Reading a minibinder interface, one change at a time

The surface this binder covers is mostly helical, with aromatic and aliphatic side chains bordered by polar residues and a loop carrying both positive and negative charges. It belongs to a DNA polymerase beta superfamily protein from Haemophilus parahaemolyticus, possibly a single domain of it.

Target: MTQINPTILRECLKILEPYEIIYLGLVGSRYWKTEVESSDWDFFCIVEVDKDCFKSYKNNQLNIHLWGCRNFKNALSKSNPLAWEWLNYSQPVQGQLPDLNHLADTSLLLSRIKHNTQQEFSNQTLSYKQSNWQKRYEGFIQQLTQQVQYGQHQNP

Starting minibinder, 72 residues: SKEERERIIRGQLEIFYNPAPPMVALAKRKGDDSSLQKLIKTLKIIINDPNMPEEIVQMAKDVLAKLRELMQ

Predicted structure:
């Protein structure tokens, strides 16, 4: 469990004060413990709002990804890789993740993809979602490969 | 530093440890597993590195086993 810089947390909560927070979680490199000292403190926040809400707040090393609750649920149903990552890989700061019973459909959709129903891929507008997943994981693979290969080359 | 590199590698392996199913499903769907093969190659380098801590080697083995299970 990561200890959150108190100054960063205070600023985060000050920015979020106007919102009804459903869930606030630490995400990104500080969650994974892959950060360097200059890395951002990334937070994901789900808020109760009546309209679409997709906002980012950046300040120094603070980065807040703020989504409406409906928007988060919709992103999960469309296999958004950031929503999936934040659902599974966040450290709770405040509140709780929304009820995910409906979101089991998203896991079931990915299970159906695993079982290779070519018809479902043909019938869905998942092409941009597939590309986003691939680019997300290709980025992680590249980062891991660089760390592994970098250590190999330090002893010529 | 060596300790910083190992901390980063451990965190990166955790990224792949549990969420491999979407990655494998997409590779199968596209008929293109080149990114998975790069990951597998990198995992094998970790596993075969005599200077890598046993914890990290075991994590890499676990990720590799999960990937192979999913790829069948």
């Amino acid at each position: 469990m990561t200890q959150i810089n108190p100054t960063i947390l205070r600023e985060c909560l000050k920015i979020l004060e106007p919102y009804e927070i459903i869930y606030l979680g630490l995400v990104g490199s500080r969650y994974w413990k892959t950060e360097v000292e200059s890395s951002d403190w990334d937070f994901f926040c789900i808020v109760e709002v009546d309209k679409d809400c997709f906002k980012s707040y950046k300040n120094n090393q603070l980065n807040i990804h703020l989504w409406g609750c409906r928007n988060f649920k919709n992103a999960l149903s469309k296999s958004n890789p950031l929503a999936w990552e934040w659902l599974n890989y966040s450290q709770p700061v405040q509140g709780q993740l929304p009820d995910l019973n409906h979101l089991a459909d998203t896991s079931l959709l990915l299970s159906r993809i695993k079982h290779n129903t070519q018809q479902e891929f043909s019938n869905q507008t998942l092409s941009y979602k597939q590309s986003n997943w691939q680019k997300r994981y290709e980025g992680f693979i590249q980062q891991l490969t660089q760390q592994v290969q970098y250590g190999q080359h330090q002893n010529p | 530093s060596k300790e910083e590199r190992e901390r980063i590698i451990r965190g990166q392996l955790e990224i792949f440890y549990n969420p491999a199913p979407p990655m494998v499903a997409l590779a199968k769907r596209k008929g293109d597993d080149s990114s998975l093969q790069k990951l597998i190659k990198t995992l094998k380098i970790i596993i075969n590195d005599p200077n890598m801590p046993e914890e990290i080697v075991q994590m890499a083995k676990d990720v590799l086993a999960k990937l192979r299970e999913l790829m069948q």

All structures and outcomes here are computed predictions, plausible but never measured. Each step mutates the working design, meaning the best binder so far, and is compared with it.

Is binding gained or reduced with R5G?

Result: Reduced, in the prediction. In the binder's first helix, Arg5 hydrogen-bonds to the backbone of target Gln147 and Val148 and rests against Gly151. Glycine has no side chain to do this and may also weaken the helix. The variant cannot be placed reliably on the target, and Arg5 stays.

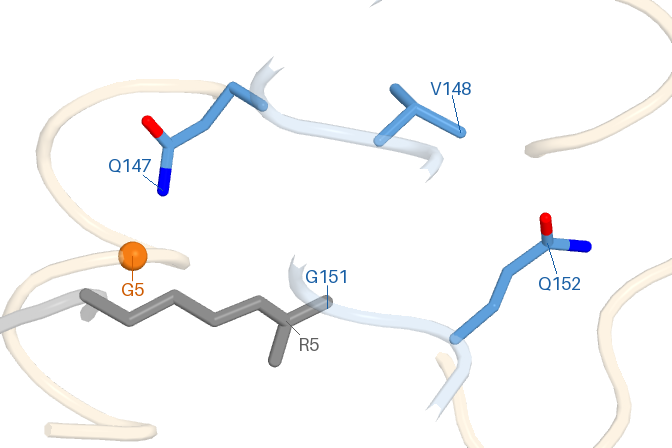
R5G beside target Gln147, Val148 and Gly151, with the old side chain gray, the new residue orange and the target blue. The close-ups each come from a single predicted structure, whose polar contacts are dashed; the text follows the consensus of the predictions, so the two can differ.

After A25L, does the binder bind more or less avidly?

Result: More avidly, the model suggests. Ala25, in the first helix, only grazes target Leu110, Ile113 and Lys114, whereas leucine settles against Leu110. Its longer side chain probably buries more nonpolar surface. A25L joins the working design.

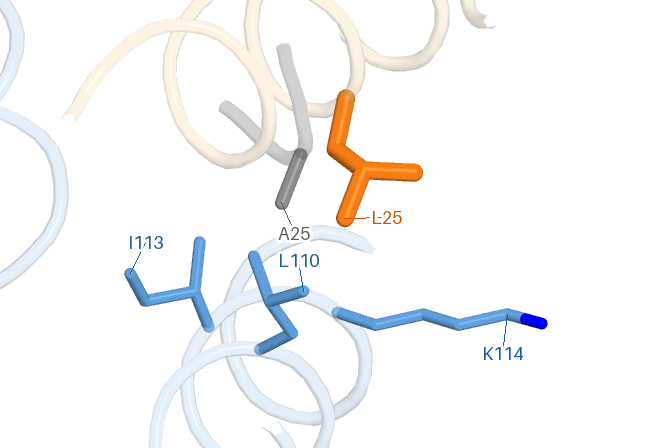
A25L beside target Leu110, Ile113 and Lys114.

With R7N/K28F, is binding tightened or loosened?

Result: Loosened, as modelled. Binder Arg7 forms a salt bridge with target Glu35 and hydrogen-bonds to the loop backbone at Lys33 and Glu35; asparagine holds none of this. Further along the first helix, Phe28 meets target Gln134, Tyr137, Glu138 and Ile141, where lysine had no lasting contact, but the binder shifts and trades other contacts. Losing the loop plausibly contributes, and neither mutation is kept.

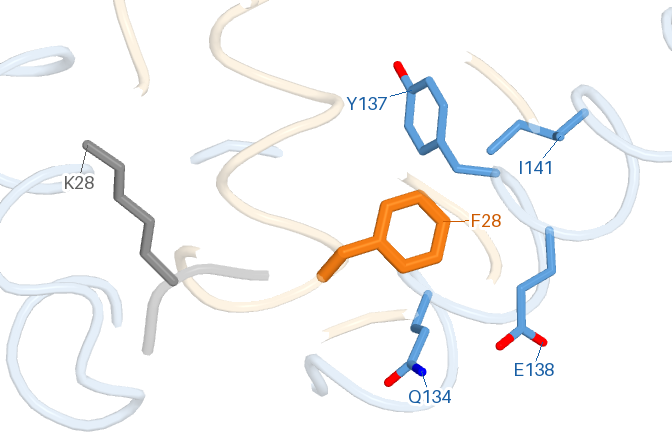
K28F near target Gln134, Tyr137, Glu138 and Ile141, with the old binder laid onto the new pose.

Which tag fits E14Y/L25A: better, worse or tie?

Result: Worse, by a wide predicted margin. Binder Glu14 lies against target Trp32, and binder Leu25 against target Leu110. The pair undoes the earlier gain and puts a bulky ring near the tryptophan, but without a dependable bound structure the blame cannot be divided. Both are dropped.

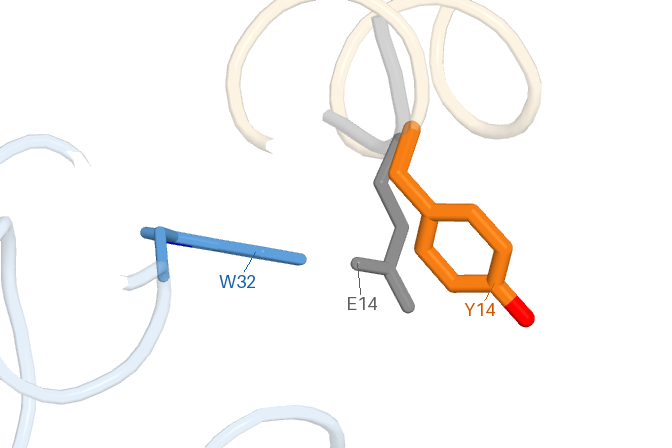
E14Y beside target Trp32, with the variant laid onto the earlier pose.

What happens to binding in the L39K variant?

Result: It is predicted to fall sharply. Leu39, in the binder's second helix, presses on target Ile141. Lysine would bring a charge into this nonpolar patch, which may be why no convincing complex emerges. Leucine remains.

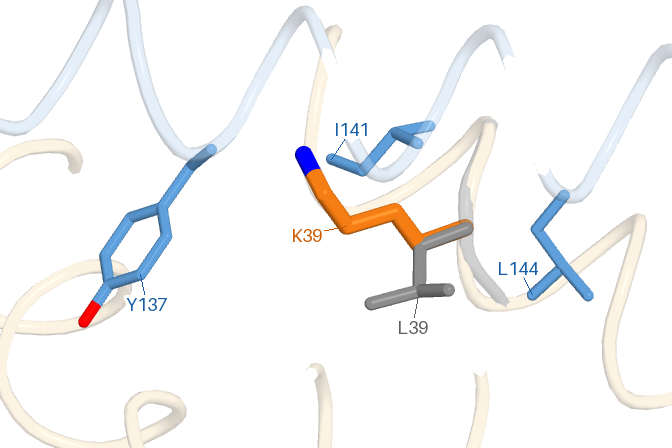
L39K near target Tyr137, Ile141 and Leu144, with the variant laid onto the earlier pose.

Is binding gained or reduced with R7Q?

Result: Greatly reduced, by prediction, with the binder's placement left uncertain. Glutamine can form hydrogen bonds, but it is shorter than arginine and cannot make the salt bridge to target Glu35. This lone mutation points to Arg7 as an anchor, and it is rejected.

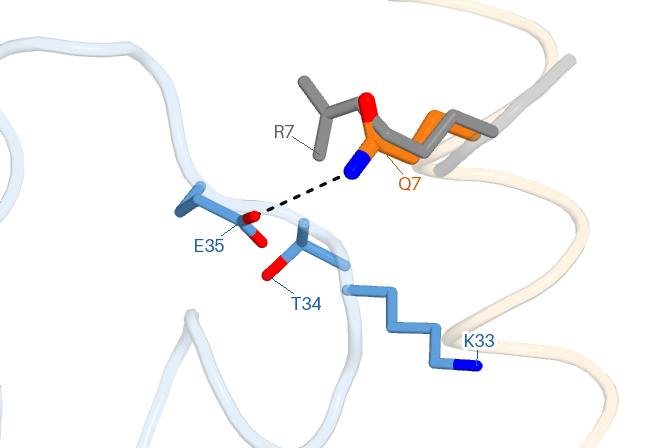
R7Q beside target Lys33, Thr34 and Glu35.

After P19A, is the target bound more or less avidly?

Result: Apparently neither; modelled binding is about unchanged. At this first-helix position, alanine leans on target Tyr137 as proline does, while a few contacts elsewhere come and go. Either small side chain seems to serve, and Pro19 is retained.

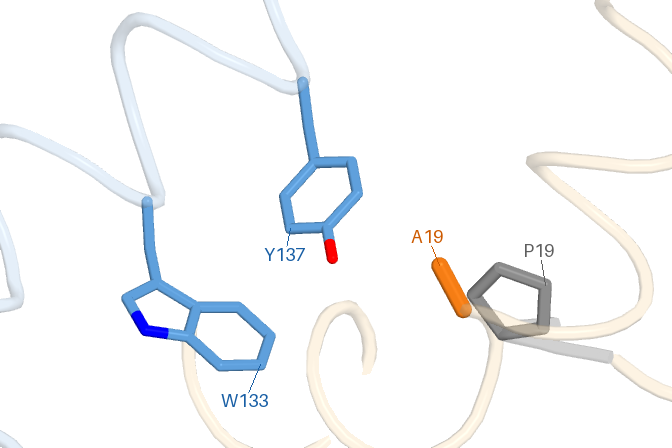
P19A beside target Trp133 and Tyr137.

Does P21N/L26E tighten or loosen binding?

Result: It loosens it, going by the prediction. In the first helix, Pro21 touches target Leu110, and Leu26 covers target Gln130 and Trp133. Asn21 makes no stable contact, Glu26 merely brushes Trp133, and binder Pro19 leaves target Tyr137. Polar replacements probably cost nonpolar packing, though their separate effects are unknown. Neither is adopted.

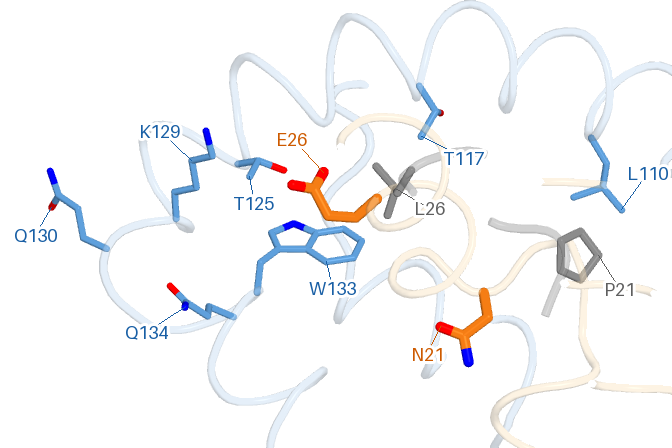
P21N/L26E with target residues including Leu110, Gln130 and Trp133.

Is G11S/T42Y better, worse or a tie?

Result: Far worse, as computed. Gly11, in the first helix, skims target Trp32 and Thr34. Thr42, in the second, fits against target Leu144 and Val148 and hydrogen-bonds to Thr145. Either larger replacement could crowd the interface, but there is no trustworthy complex to confirm it. The pair is discarded.

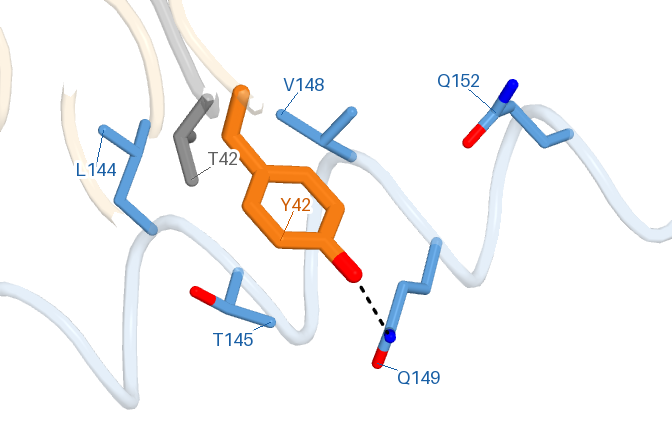
T42Y beside target Leu144, Thr145 and Val148.

What happens to binding with E14R/T42V?

Result: It is expected to go up. Binder Arg14 keeps the contact with target Trp32 and adds a hydrogen bond to its backbone. Binder Val42 gives up threonine's hydrogen bond but nestles against target Leu144, Thr145 and Val148, a mostly nonpolar site that should suit it. Either mutation could be responsible, and both enter the working design.

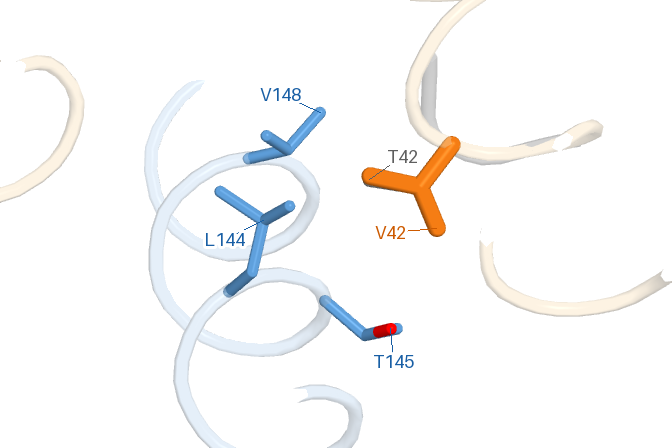
T42V beside target Leu144, Thr145 and Val148.

Is binding gained or reduced with Q12L?

Result: Gained, according to the model. Gln12, in the first helix, touches target Gln143 and Leu144 and hydrogen-bonds to the Gln143 backbone. Leucine loses that bond, keeps both neighbours and also reaches target Thr34 and Phe140. Broader packing apparently outweighs the hydrogen bond, and Q12L is carried forward.

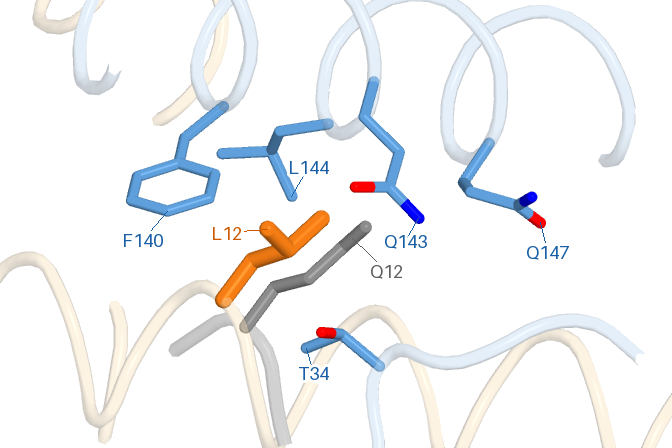
Q12L among target Thr34, Phe140, Gln143 and Leu144.

After I8K/R29E, does the binder hold on more or less avidly?

Result: Much less avidly, in the model. Both sites lie in the first helix. Lys8 keeps isoleucine's contacts with target Thr34 and Gln147 but loses Gln143. Glu29 lacks arginine's hydrogen bond to target Gln130 and hardly reaches Thr117. A partly buried lysine, the charge reversal or both may be at fault. Neither is kept.

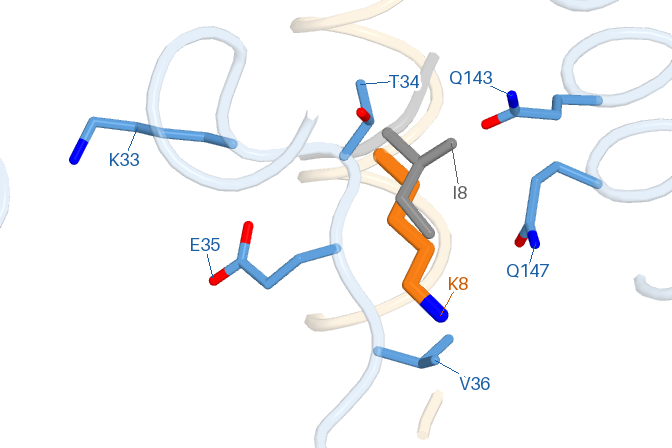
I8K near target Thr34, Gln143 and Gln147.

With R7K, is binding tightened or loosened?

Result: Loosened greatly, as predicted. Lysine preserves the positive charge yet scarcely meets target Lys33 and Glu35, losing the salt bridge and backbone hydrogen bonds. The loop seems to need arginine's reach and its branched, hydrogen-donating tip. Arg7 stays.

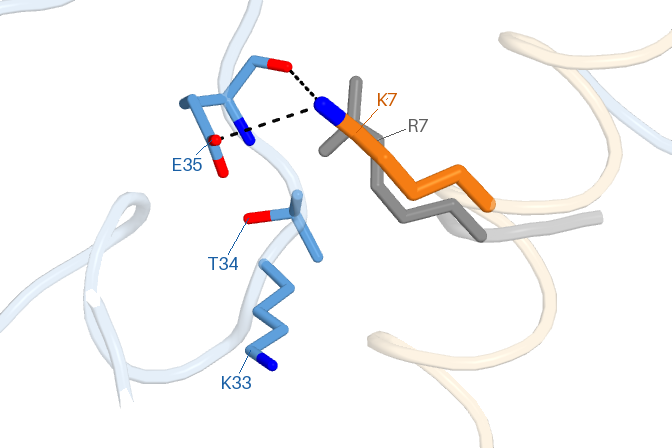
R7K beside target Lys33, Thr34 and Glu35.

How would you tag E4D/I9K: better, worse or tie?

Result: Much worse in predicted binding. Early in the first helix, Asp4 touches target Tyr150, whereas glutamate only grazed Val36. Lys9 abandons isoleucine's place against target Leu144 and Gln147. The binder shifts, and its Arg5 loses its hold. Charge at a nonpolar contact is a plausible cause, though it is not tested alone. Both are set aside.

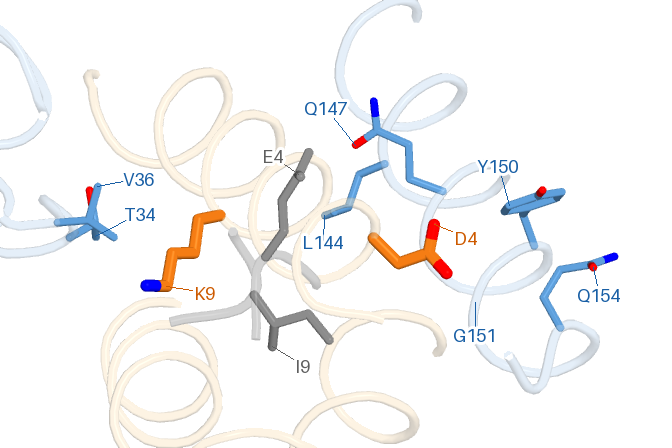
E4D/I9K with target residues including Val36, Leu144, Gln147 and Tyr150.

What happens to binding in the P19F/P22F variant?

Result: It is predicted to rise. Binder Pro19 by now touches target Trp84 and Tyr137, while Phe19 meets Trp32, Trp84 and Glu85. Binder Phe22 keeps proline's contact with target Trp133 and adds Trp84, Leu109 and Ile113. The rings probably fill this aromatic-rich surface more fully, and removing prolines may steady the first helix. The pair is adopted, with the credit undivided.

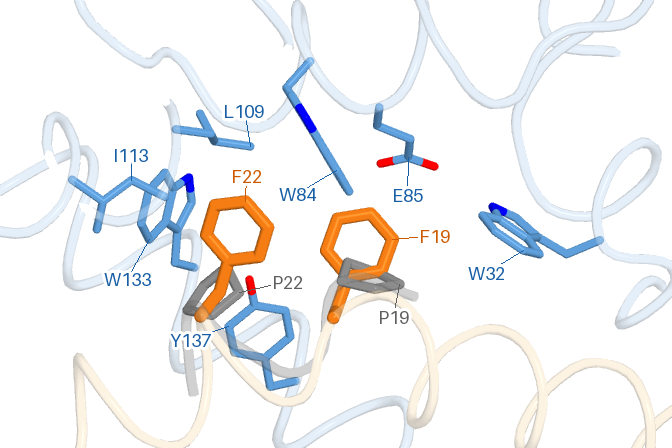
P19F/P22F among target Trp32, Trp84, Glu85, Leu109, Ile113 and Trp133.

Is binding gained or reduced with L25S?

Result: Neither; predicted binding is about the same. Binder Leu25 now rests on target Ile113, which serine only brushes, while binder Arg29 gains a hydrogen bond to the target's Thr117 backbone. That bond may compensate, or Phe22 may have made the once helpful leucine less important. Leu25 is retained.

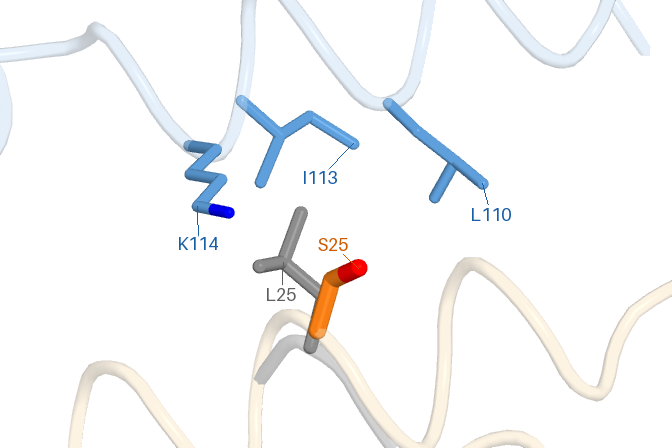
L25S beside target Leu110, Ile113 and Lys114.

After F19M/R29K, is binding more or less avid?

Result: Apparently neither, as computed. Binder Met19 keeps target Trp84 and Glu85 and exchanges Trp32 for Tyr137. Binder Lys29 hydrogen-bonds to the target backbone at Gln124, replacing arginine's bond to Lys114 and its packing around Thr117 and Phe121. These trades may balance out, and the working design is unchanged.

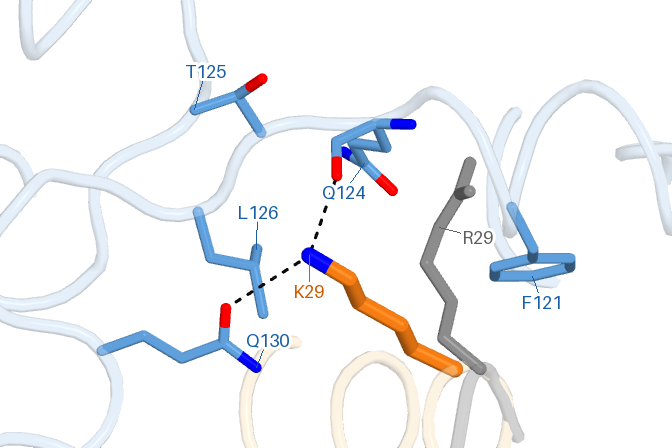
R29K near target Phe121 and Gln124, with the old binder laid onto the new pose.

The best design overall carries Q12L/E14R/P19F/P22F/A25L/T42V. It is predicted to bind far better than the starting design, with a confidently modelled interface.

Final design: SKEERERIIRGLLRIFYNFAPFMVLLAKRKGDDSSLQKLIKVLKIIINDPNMPEEIVQMAKDVLAKLRELMQ

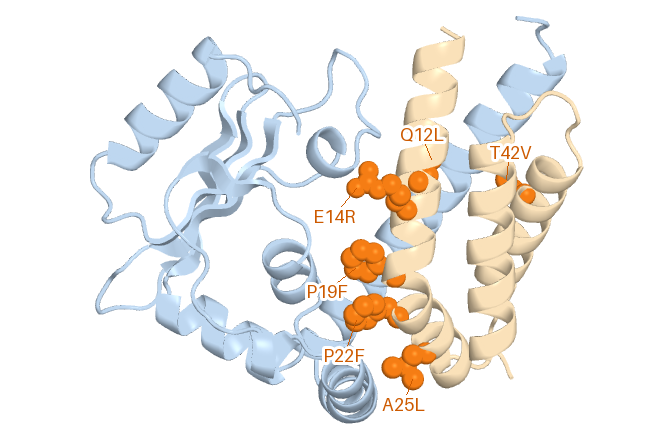
The final complex, with the target pale blue, the binder pale orange and side chains that differ from the start as orange spheres.

The predictions favor a nonpolar binder face with arginine anchors at one end. Arg7 grips the target's Lys33 to Glu35 loop, where neither glutamine nor lysine substitutes, and Arg5 holds the target backbone at Gln147 and Val148. Binder Ile9, Leu12, Ile15, Phe16, Leu39 and a compact Val42 cover the target strip formed by Phe140, Ile141, Leu144 and Val148. Large nonpolar residues at binder positions 19 and 22 are favored together around target Trp84. Arg14 is supported only alongside Val42, and position 25 tolerates serine once the phenylalanines are present.

The predictions argue against replacing either anchor or placing lysine at binder position 39. On the weaker evidence of paired mutations, they also discourage charge at positions 8, 9 and 26 and extra bulk at positions 11 and 42.